Engineer: The target is a PPC domain-containing protein from Desulfovibrionaceae: MIVSEGRLGRVFVLRLGDGDRLPDAIEDFARTRGVEAALVAALGGLENGRLVTGPEDGRTMPPTAMLTAIDAVHEAAAVGTLFPGPDGTPRLHMHAALGRKGETKTGCVRPGLDVWKIFEVVVIEITGTDLARAKDPETGFELLGRKHG

The starting design is a 66-residue minibinder: LSEVPNPEQLAKMFVMIAEAMAKGMSYMETVDMVIEEFKDQLEPSTIKRQANRIIRALEELEEENQ

Predicted structure:
């Protein structure tokens, strides 16, 4: 277990517009406003893109991601964490549940999803943590760990 | 402003995006460049959606070819 105690910082409420892409729009906002770490909660319409719906085999390293196409409008709820990536820029790790016609697909939005009309986002800044994402040699994932500087 | 790109606009968008991605430009840099080029011709959401479609298609082709 890795633990880093922080404090609440600024709170931002964003409305993303039609055609904005996740996670990029939130990462760019964070970079522009100097938000290094945050809890992100969001909901709205998402369409068009791909969702990572798990590894094909949990015993293969590095795992091969399963990608599920999203090619229609979905009702979405999402939660994520924002921390500095390997290059020092804000990196959003977000999972979304995408509902359509009574079925739900859940996974990571990293490959990209387009906002349909409106996506409401609350960013709760975290200050004073010493955490960042670094590429893990075994998994190839950008894992949350302690900064070295 | 139009909400539908014509074939000439689509071809130009495709070339611009393909070149930007080959140079290693970020998603936001690429989309901002395309918006700047077409802001006087197309609605902003039209530009974003079309750029996203092209970027996604090129990303998928790269995955298939390594």
């Amino acid at each position: 277990m890795i633990v880093s105690e922080g404090r609440l910082g600024r709170v931002f409420v964003l409305r993303l517009g039609d055609g904005d892409r996740l996670p990029d729009a939130i990462e760019d906002f964070a970079r522009t406003r100097g938000v290094e770490a945050a809890l992100v909660a969001a909901l709205g319409g998402l369409e068009n893109g791909r969702l990572v719906t798990g590894p094909e085999d949990g015993r293969t390293m590095p795992p091969t991601a399963m990608l599920t196409a999203i090619d229609a409008v979905h009702e979405a709820a999402a939660v994520g964490t924002l921390f500095p990536g390997p290059d020092g820029t804000p990196r959003l790790h977000m999972h979304a549940a995408l509902g359509r016609k009574g079925e739900t697909k859940t996974g990571c939005v990293r490959p990209g999803l387009d906002v349909w009309k409106i996506f409401e986002v609350v960013v709760i800044e975290i200050t004073g943590t010493d955490l960042a994402r670094a590429k893990d040699p075994e998994t190839g994932f950008e894992l949350l760990g302690r900064k070295h500087g | 402003l139009s909400e539908v790109p014509n074939p000439e606009q689509l071809a130009k968008m495709f070339v611009m995006i393909a070149e930007a991605m080959a140079k290693g430009m970020s998603y936001m840099e690429t989309v901002d460049m395309v918006i700047e080029e077409f802001k006087d011709q197309l609605e902003p959401s039209t530009i974003k959606r079309q750029a996203n479609r092209i970027i996604r298609a090129l990303e998928e082709l790269e995955e298939e070819n390594q």

How does it sit?

Analyst: All structures and effects here come from comparing computed models of the interface, not from measurement. On binder helix 2, Y27 rests against target R21 and D24, and M28 against target D28. On helix 3, K48 and R49 form salt bridges with acidic target residues, N52 makes hydrogen bonds, and E59 and E63 pair with target R21 and R50.

Engineer: The first candidate is I55L+R56M, on helix 3. I55 grazes target R21, and R56 grazes target N48 and G49.

Analyst: It is predicted to bind about as well, so the start stays. M56 lies against target G49, R50 and G112, and helix 2 gains hydrogen bonds, without evident benefit.

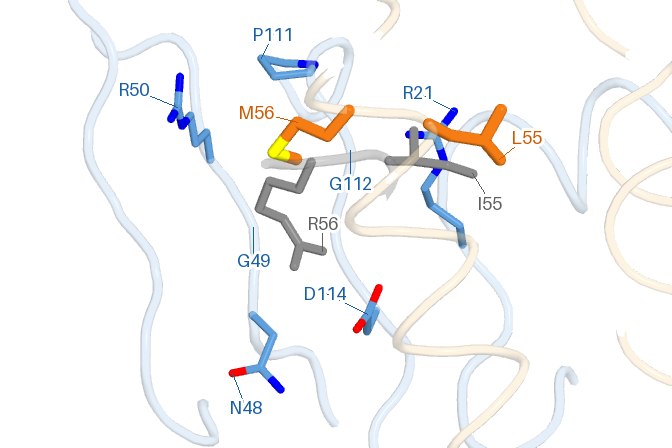
I55L+R56M near target R21, G49 and R50, with old side chains gray, new ones orange and target residues blue. Only one of the repeated predictions is pictured each time, with dashes for its possible hydrogen bonds; the text counts only contacts that most of the models share.

Engineer: And N52Q+R56L? N52 touches target R21 and hydrogen-bonds to target D114 and the G19 backbone.

Analyst: Predicted binding is far worse, with no reliable placement. Glutamine may be too long for those bonds, though R56L could contribute.

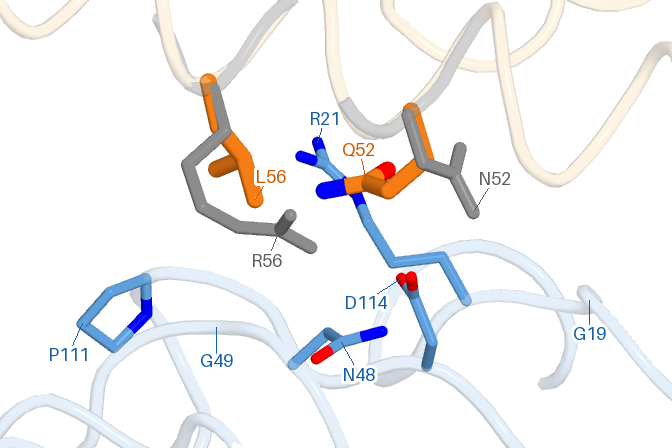
N52Q+R56L overlaid on the earlier pose, near target G19 and D114.

Engineer: What about N52V+R56M, at the same positions?

Analyst: This is predicted to bind far worse, and its position is uncertain. R56M is tolerated in the first candidate, so suspicion falls on valine, whose side chain cannot hydrogen-bond.

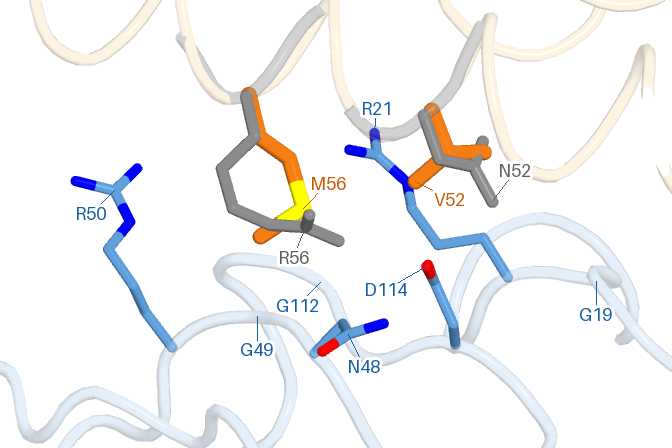
N52V+R56M overlaid on the earlier pose, near target G19, R50 and D114.

Engineer: R49A+I55L+E60V? R49 pairs with target D18 and E47, while E60 brushes target R50.

Analyst: It is predicted to bind much worse and finds no settled pose. Alanine cannot form R49's salt bridges, a plausible cause, although E60V also removes a charge.

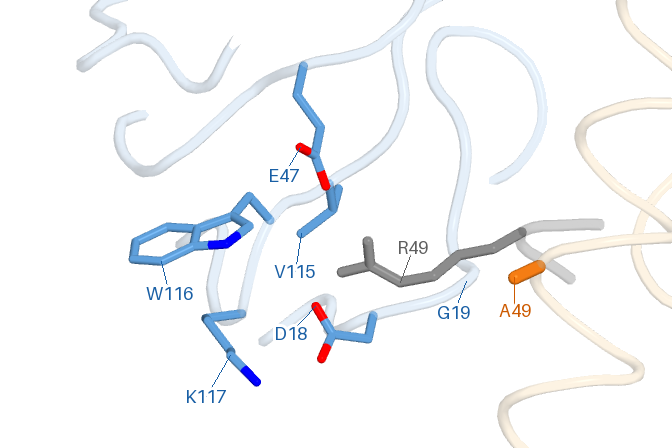
R49A near target D18 and E47.

Engineer: Y27R+P44I? Y27 meets target R21 and D24; P44, on helix 3, has no steady contact.

Analyst: Worse binding is predicted, with no dependable pose. Arginine might lose the ring's packing and repel target R21, but P44I's effect cannot be separated.

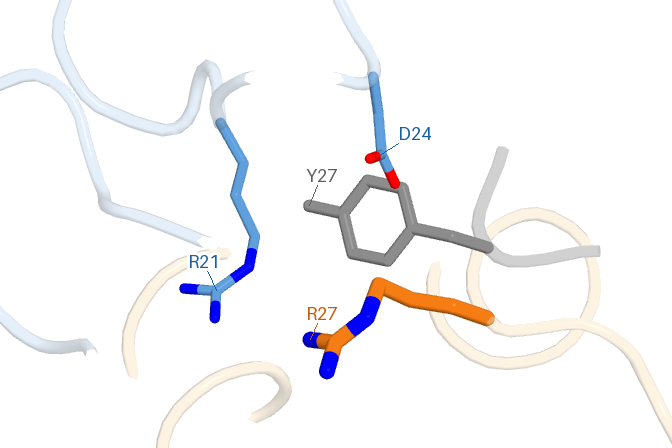
Y27R beside target R21 and D24.

Engineer: Y27L+R56S replaces that same ring, plus the arginine grazing target N48 and G49. How does it fare?

Analyst: It is predicted to bind worse, leaving the start as the best design so far. The pose is unresolved; perhaps leucine cannot replace a broad aromatic face.

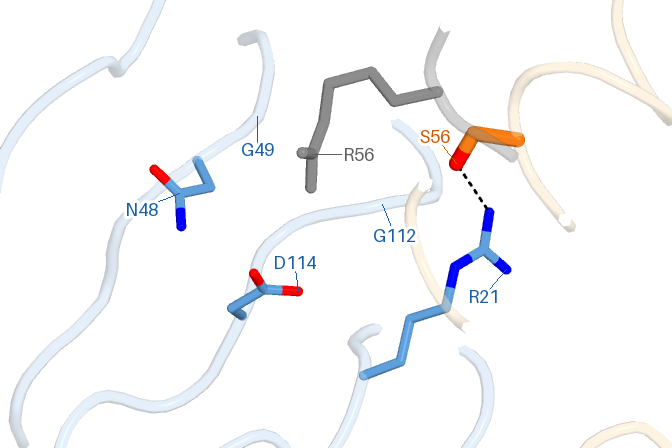
R56S near target R21, N48 and G49.

Engineer: M28F+E43L+R56S? M28 touches target D28, and loop residue E43 has no steady partner.

Analyst: This is predicted to bind far better and becomes the best design so far. F28 spreads over target D20, A25 and D28, its backbone hydrogen-bonding to D28, while S56 hydrogen-bonds to target R21. Binder Y27 and K48 gain bonds to the target backbone and I55 settles against target R21, though binder S45 leaves target D18. The larger ring and smaller serine may seat both helices more closely, but no change is isolated. Serine's presence here suggests Y27L is the previous candidate's problem.

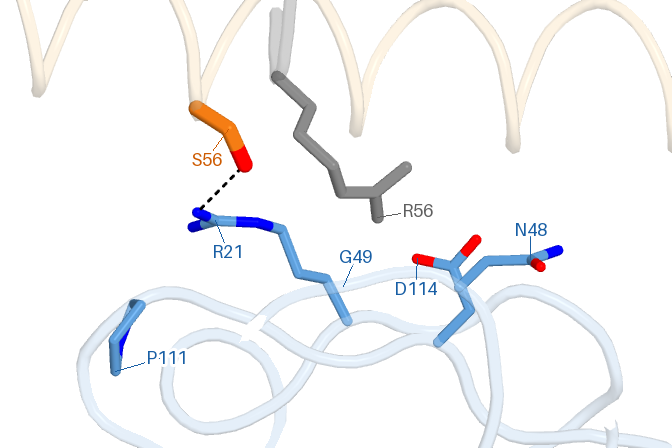
R56S with target R21, N48 and D114.

Engineer: From that design, R53M+E59L+E60D? On helix 3, R53 lacks a steady contact, while E59 and E60 form salt bridges with target R21 and R50.

Analyst: Predicted binding is far worse, without a trustworthy pose. Leucine removes a charge close to target D24 but cannot pair with R21, and aspartate may be too short for R50.

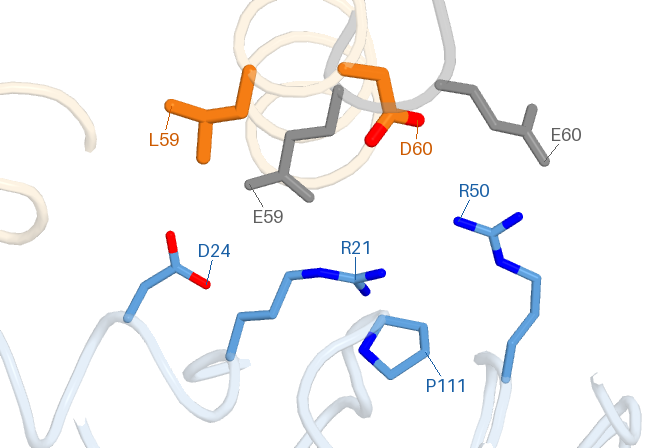
E59L+E60D near target R21, D24 and R50.

Engineer: S26R+R49Y+I55S? Loop residue S26 skims target D28, R49 bridges target D18 and E47, and I55 leans on target R21.

Analyst: It is predicted to bind far worse, with placement unclear. Losing R49's charge and I55's packing could both matter.

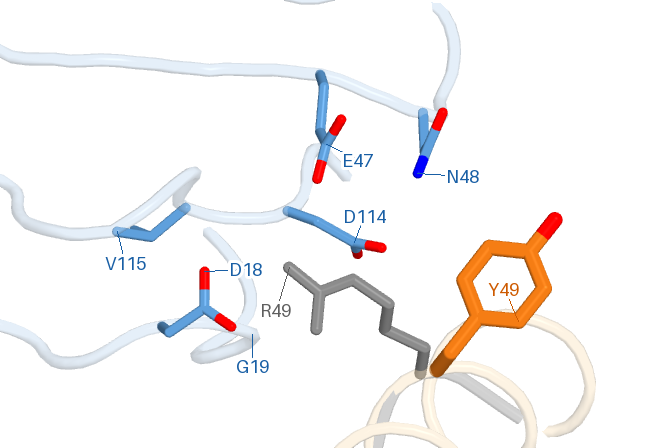
R49Y overlaid on the earlier pose, near target D18 and E47.

Engineer: F28Y+R49Q+R53A? F28 covers target D20, A25 and D28, and of the arginines only R49 has steady partners.

Analyst: Much worse binding is predicted, and no pose is reliable. Neutral glutamine cannot keep the salt bridges, and tyrosine's hydroxyl may crowd the surface.

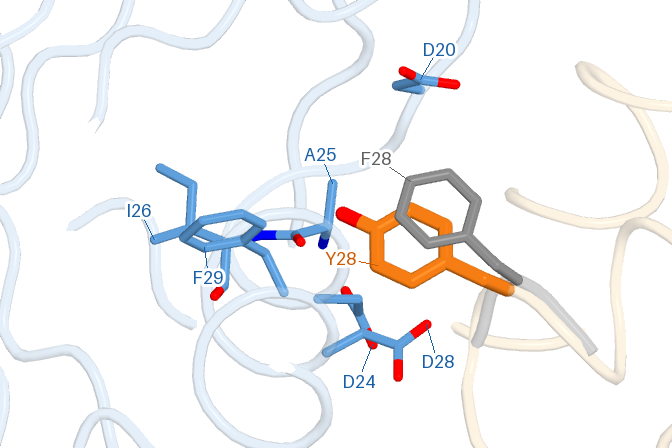
F28Y overlaid on the earlier pose, near target D20, A25 and D28.

Engineer: R49S+N52H+E60Y? The old residues hold target D18 and E47, G19 and D114, and R50, respectively.

Analyst: This is predicted to bind far worse. With no settled pose, I can only infer that too much of helix 3's polar network is disturbed.

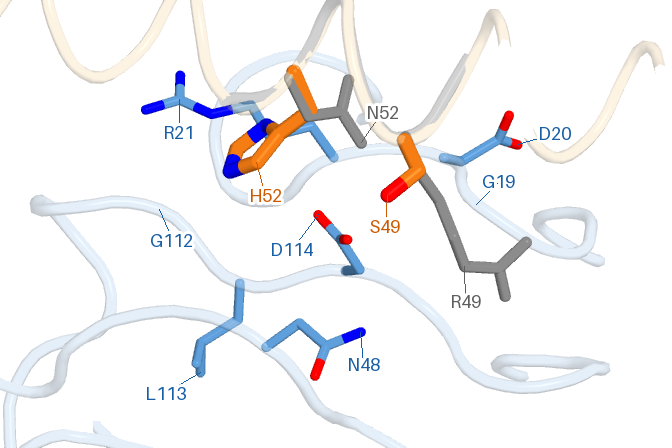
R49S+N52H overlaid on the earlier pose, near target G19 and D114.

Engineer: N52G+E59I? Both old residues meet target R21, E59 through a salt bridge.

Analyst: Far worse binding is predicted, with uncertain placement. Glycine lacks the bonding amide and may loosen the helix, while isoleucine lacks the charge.

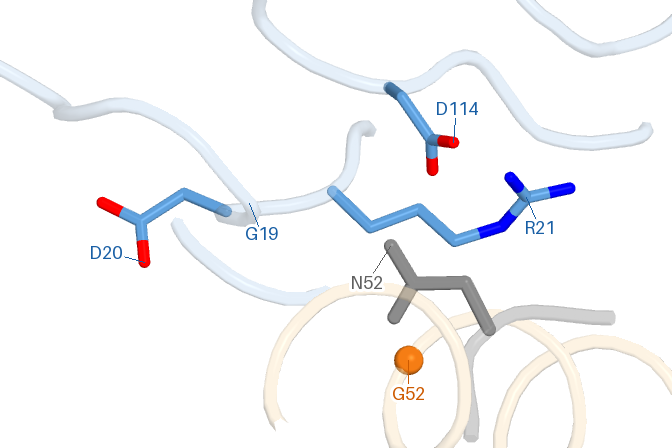
N52G near target G19, R21 and D114.

Engineer: N52S+I55Y, where both old residues lie against target R21?

Analyst: It is predicted to bind far worse and has no clear pose. Serine may not span target G19 and D114, and tyrosine may crowd R21.

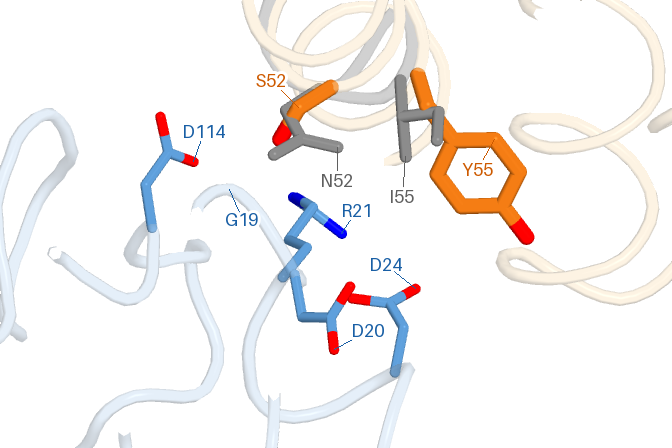
N52S+I55Y overlaid on the earlier pose, near target G19, R21 and D114.

Engineer: F28Q+S56R? F28 lies over target D20, A25 and D28, and S56 bonds to target R21.

Analyst: Predicted binding is far worse, so the M28F+E43L+R56S design stays. Q28 touches only target D28. R56 gains a salt bridge to target D114 and a bond to the N48 backbone, but binder Y27 and K48 lose their bonds to the target backbone, and I55 its packing. The new polar contacts apparently cannot make up for the losses.

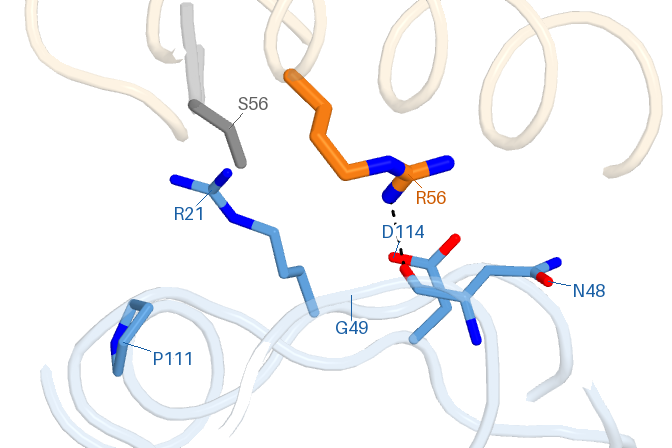
S56R near target R21, N48 and D114.

Engineer: I17V+S26G? I17, on helix 1, has no steady contact, and S26 skims target D28.

Analyst: It is predicted to bind better and becomes the best design so far. V17 has no steady partner and G26 only brushes target D28 and R31. However, neighbouring Y27 gains packing against target A25 and D28, plus a backbone hydrogen bond to D28, while binder N52 loses its packing against target D114. Glycine's flexibility may let helix 2 settle closer, though I17V could contribute.

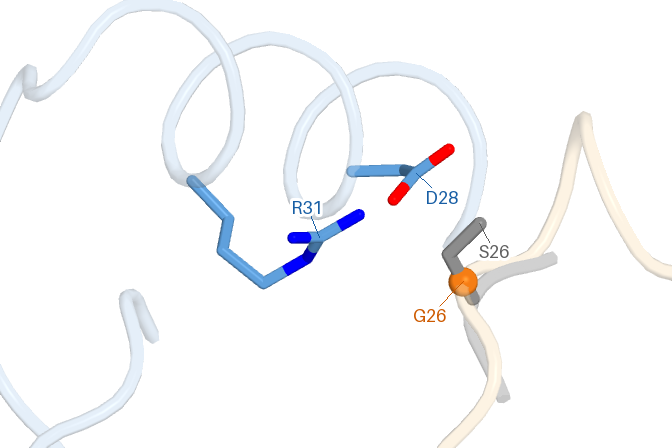
S26G near target D28 and R31.

Engineer: Building on that, V4T+M33L? Neither V4, in a loop, nor M33, on helix 2, steadily touches the target.

Analyst: Predicted binding is essentially unchanged, so neither is kept. Both positions stay off the interface. Binder R49 gains contacts with target G19 and V115, to no apparent advantage.

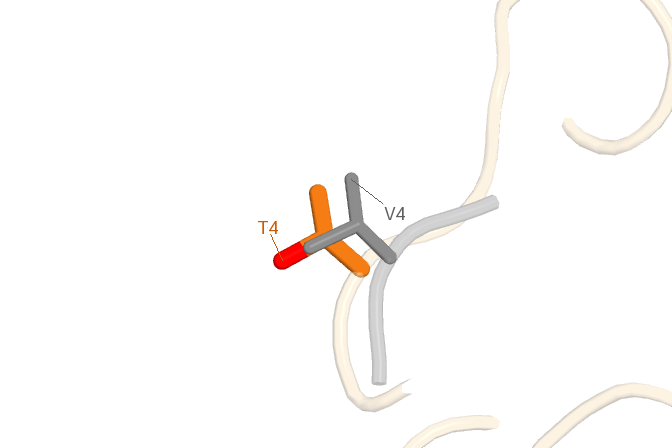
V4T, with no target residue close enough to draw.

Engineer: E3S+L58A? E3, in a loop, and L58, on helix 3, also lack steady target contacts.

Analyst: This is predicted to bind worse and is dropped. Neither new residue engages the target, so the contacts don't explain it.

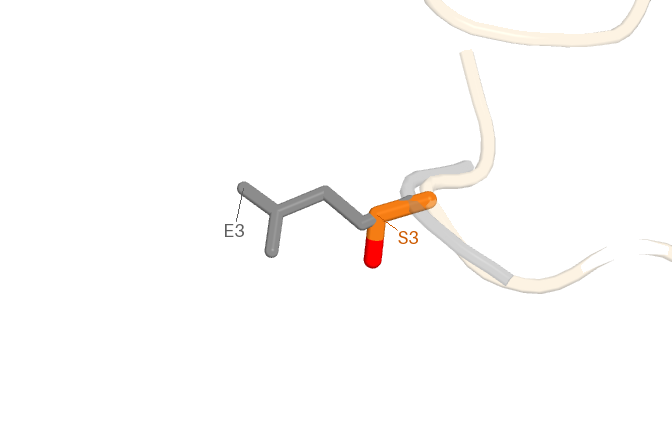
E3S, with no target residue close enough to draw.

Engineer: Which design is best overall?

Analyst: The one carrying I17V+S26G+M28F+E43L+R56S, predicted to bind far better than the start, with a confidently modelled interface: LSEVPNPEQLAKMFVMVAEAMAKGMGYFETVDMVIEEFKDQLLPSTIKRQANRIISALEELEEENQ

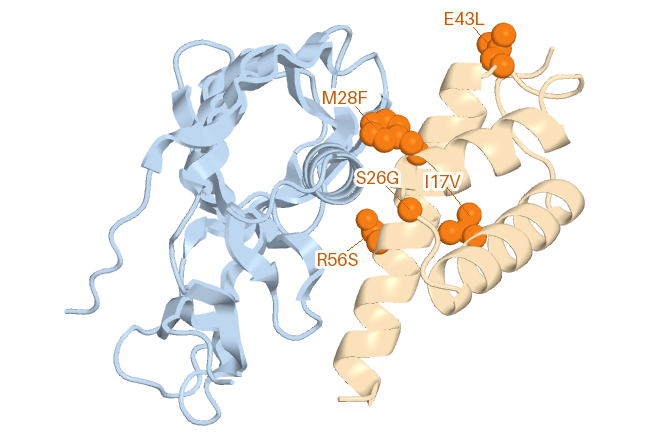
The final complex, target pale blue and binder pale orange, with side chains that differ from the start as orange spheres.

Engineer: What does this target want from a binder?

Analyst: The predictions favor aromatic Y27 and F28 lying across the target surface from D20 to D28, with glycine just before them. On helix 3, they favor positive K48 and R49 facing target D18, D20 and E47, and N52's amide linking target G19 and D114. Target R21 is surrounded by hydrophobic I55, small polar S56 and negative E59. Binder E60 pairs with target R50, and binder R53 with target D114.

They disfavor replacing N52, neutralizing R49 or E59, altering E60, and removing either ring. Changes always come in groups here, so each single-position preference is an inference, best supported at N52 and R49.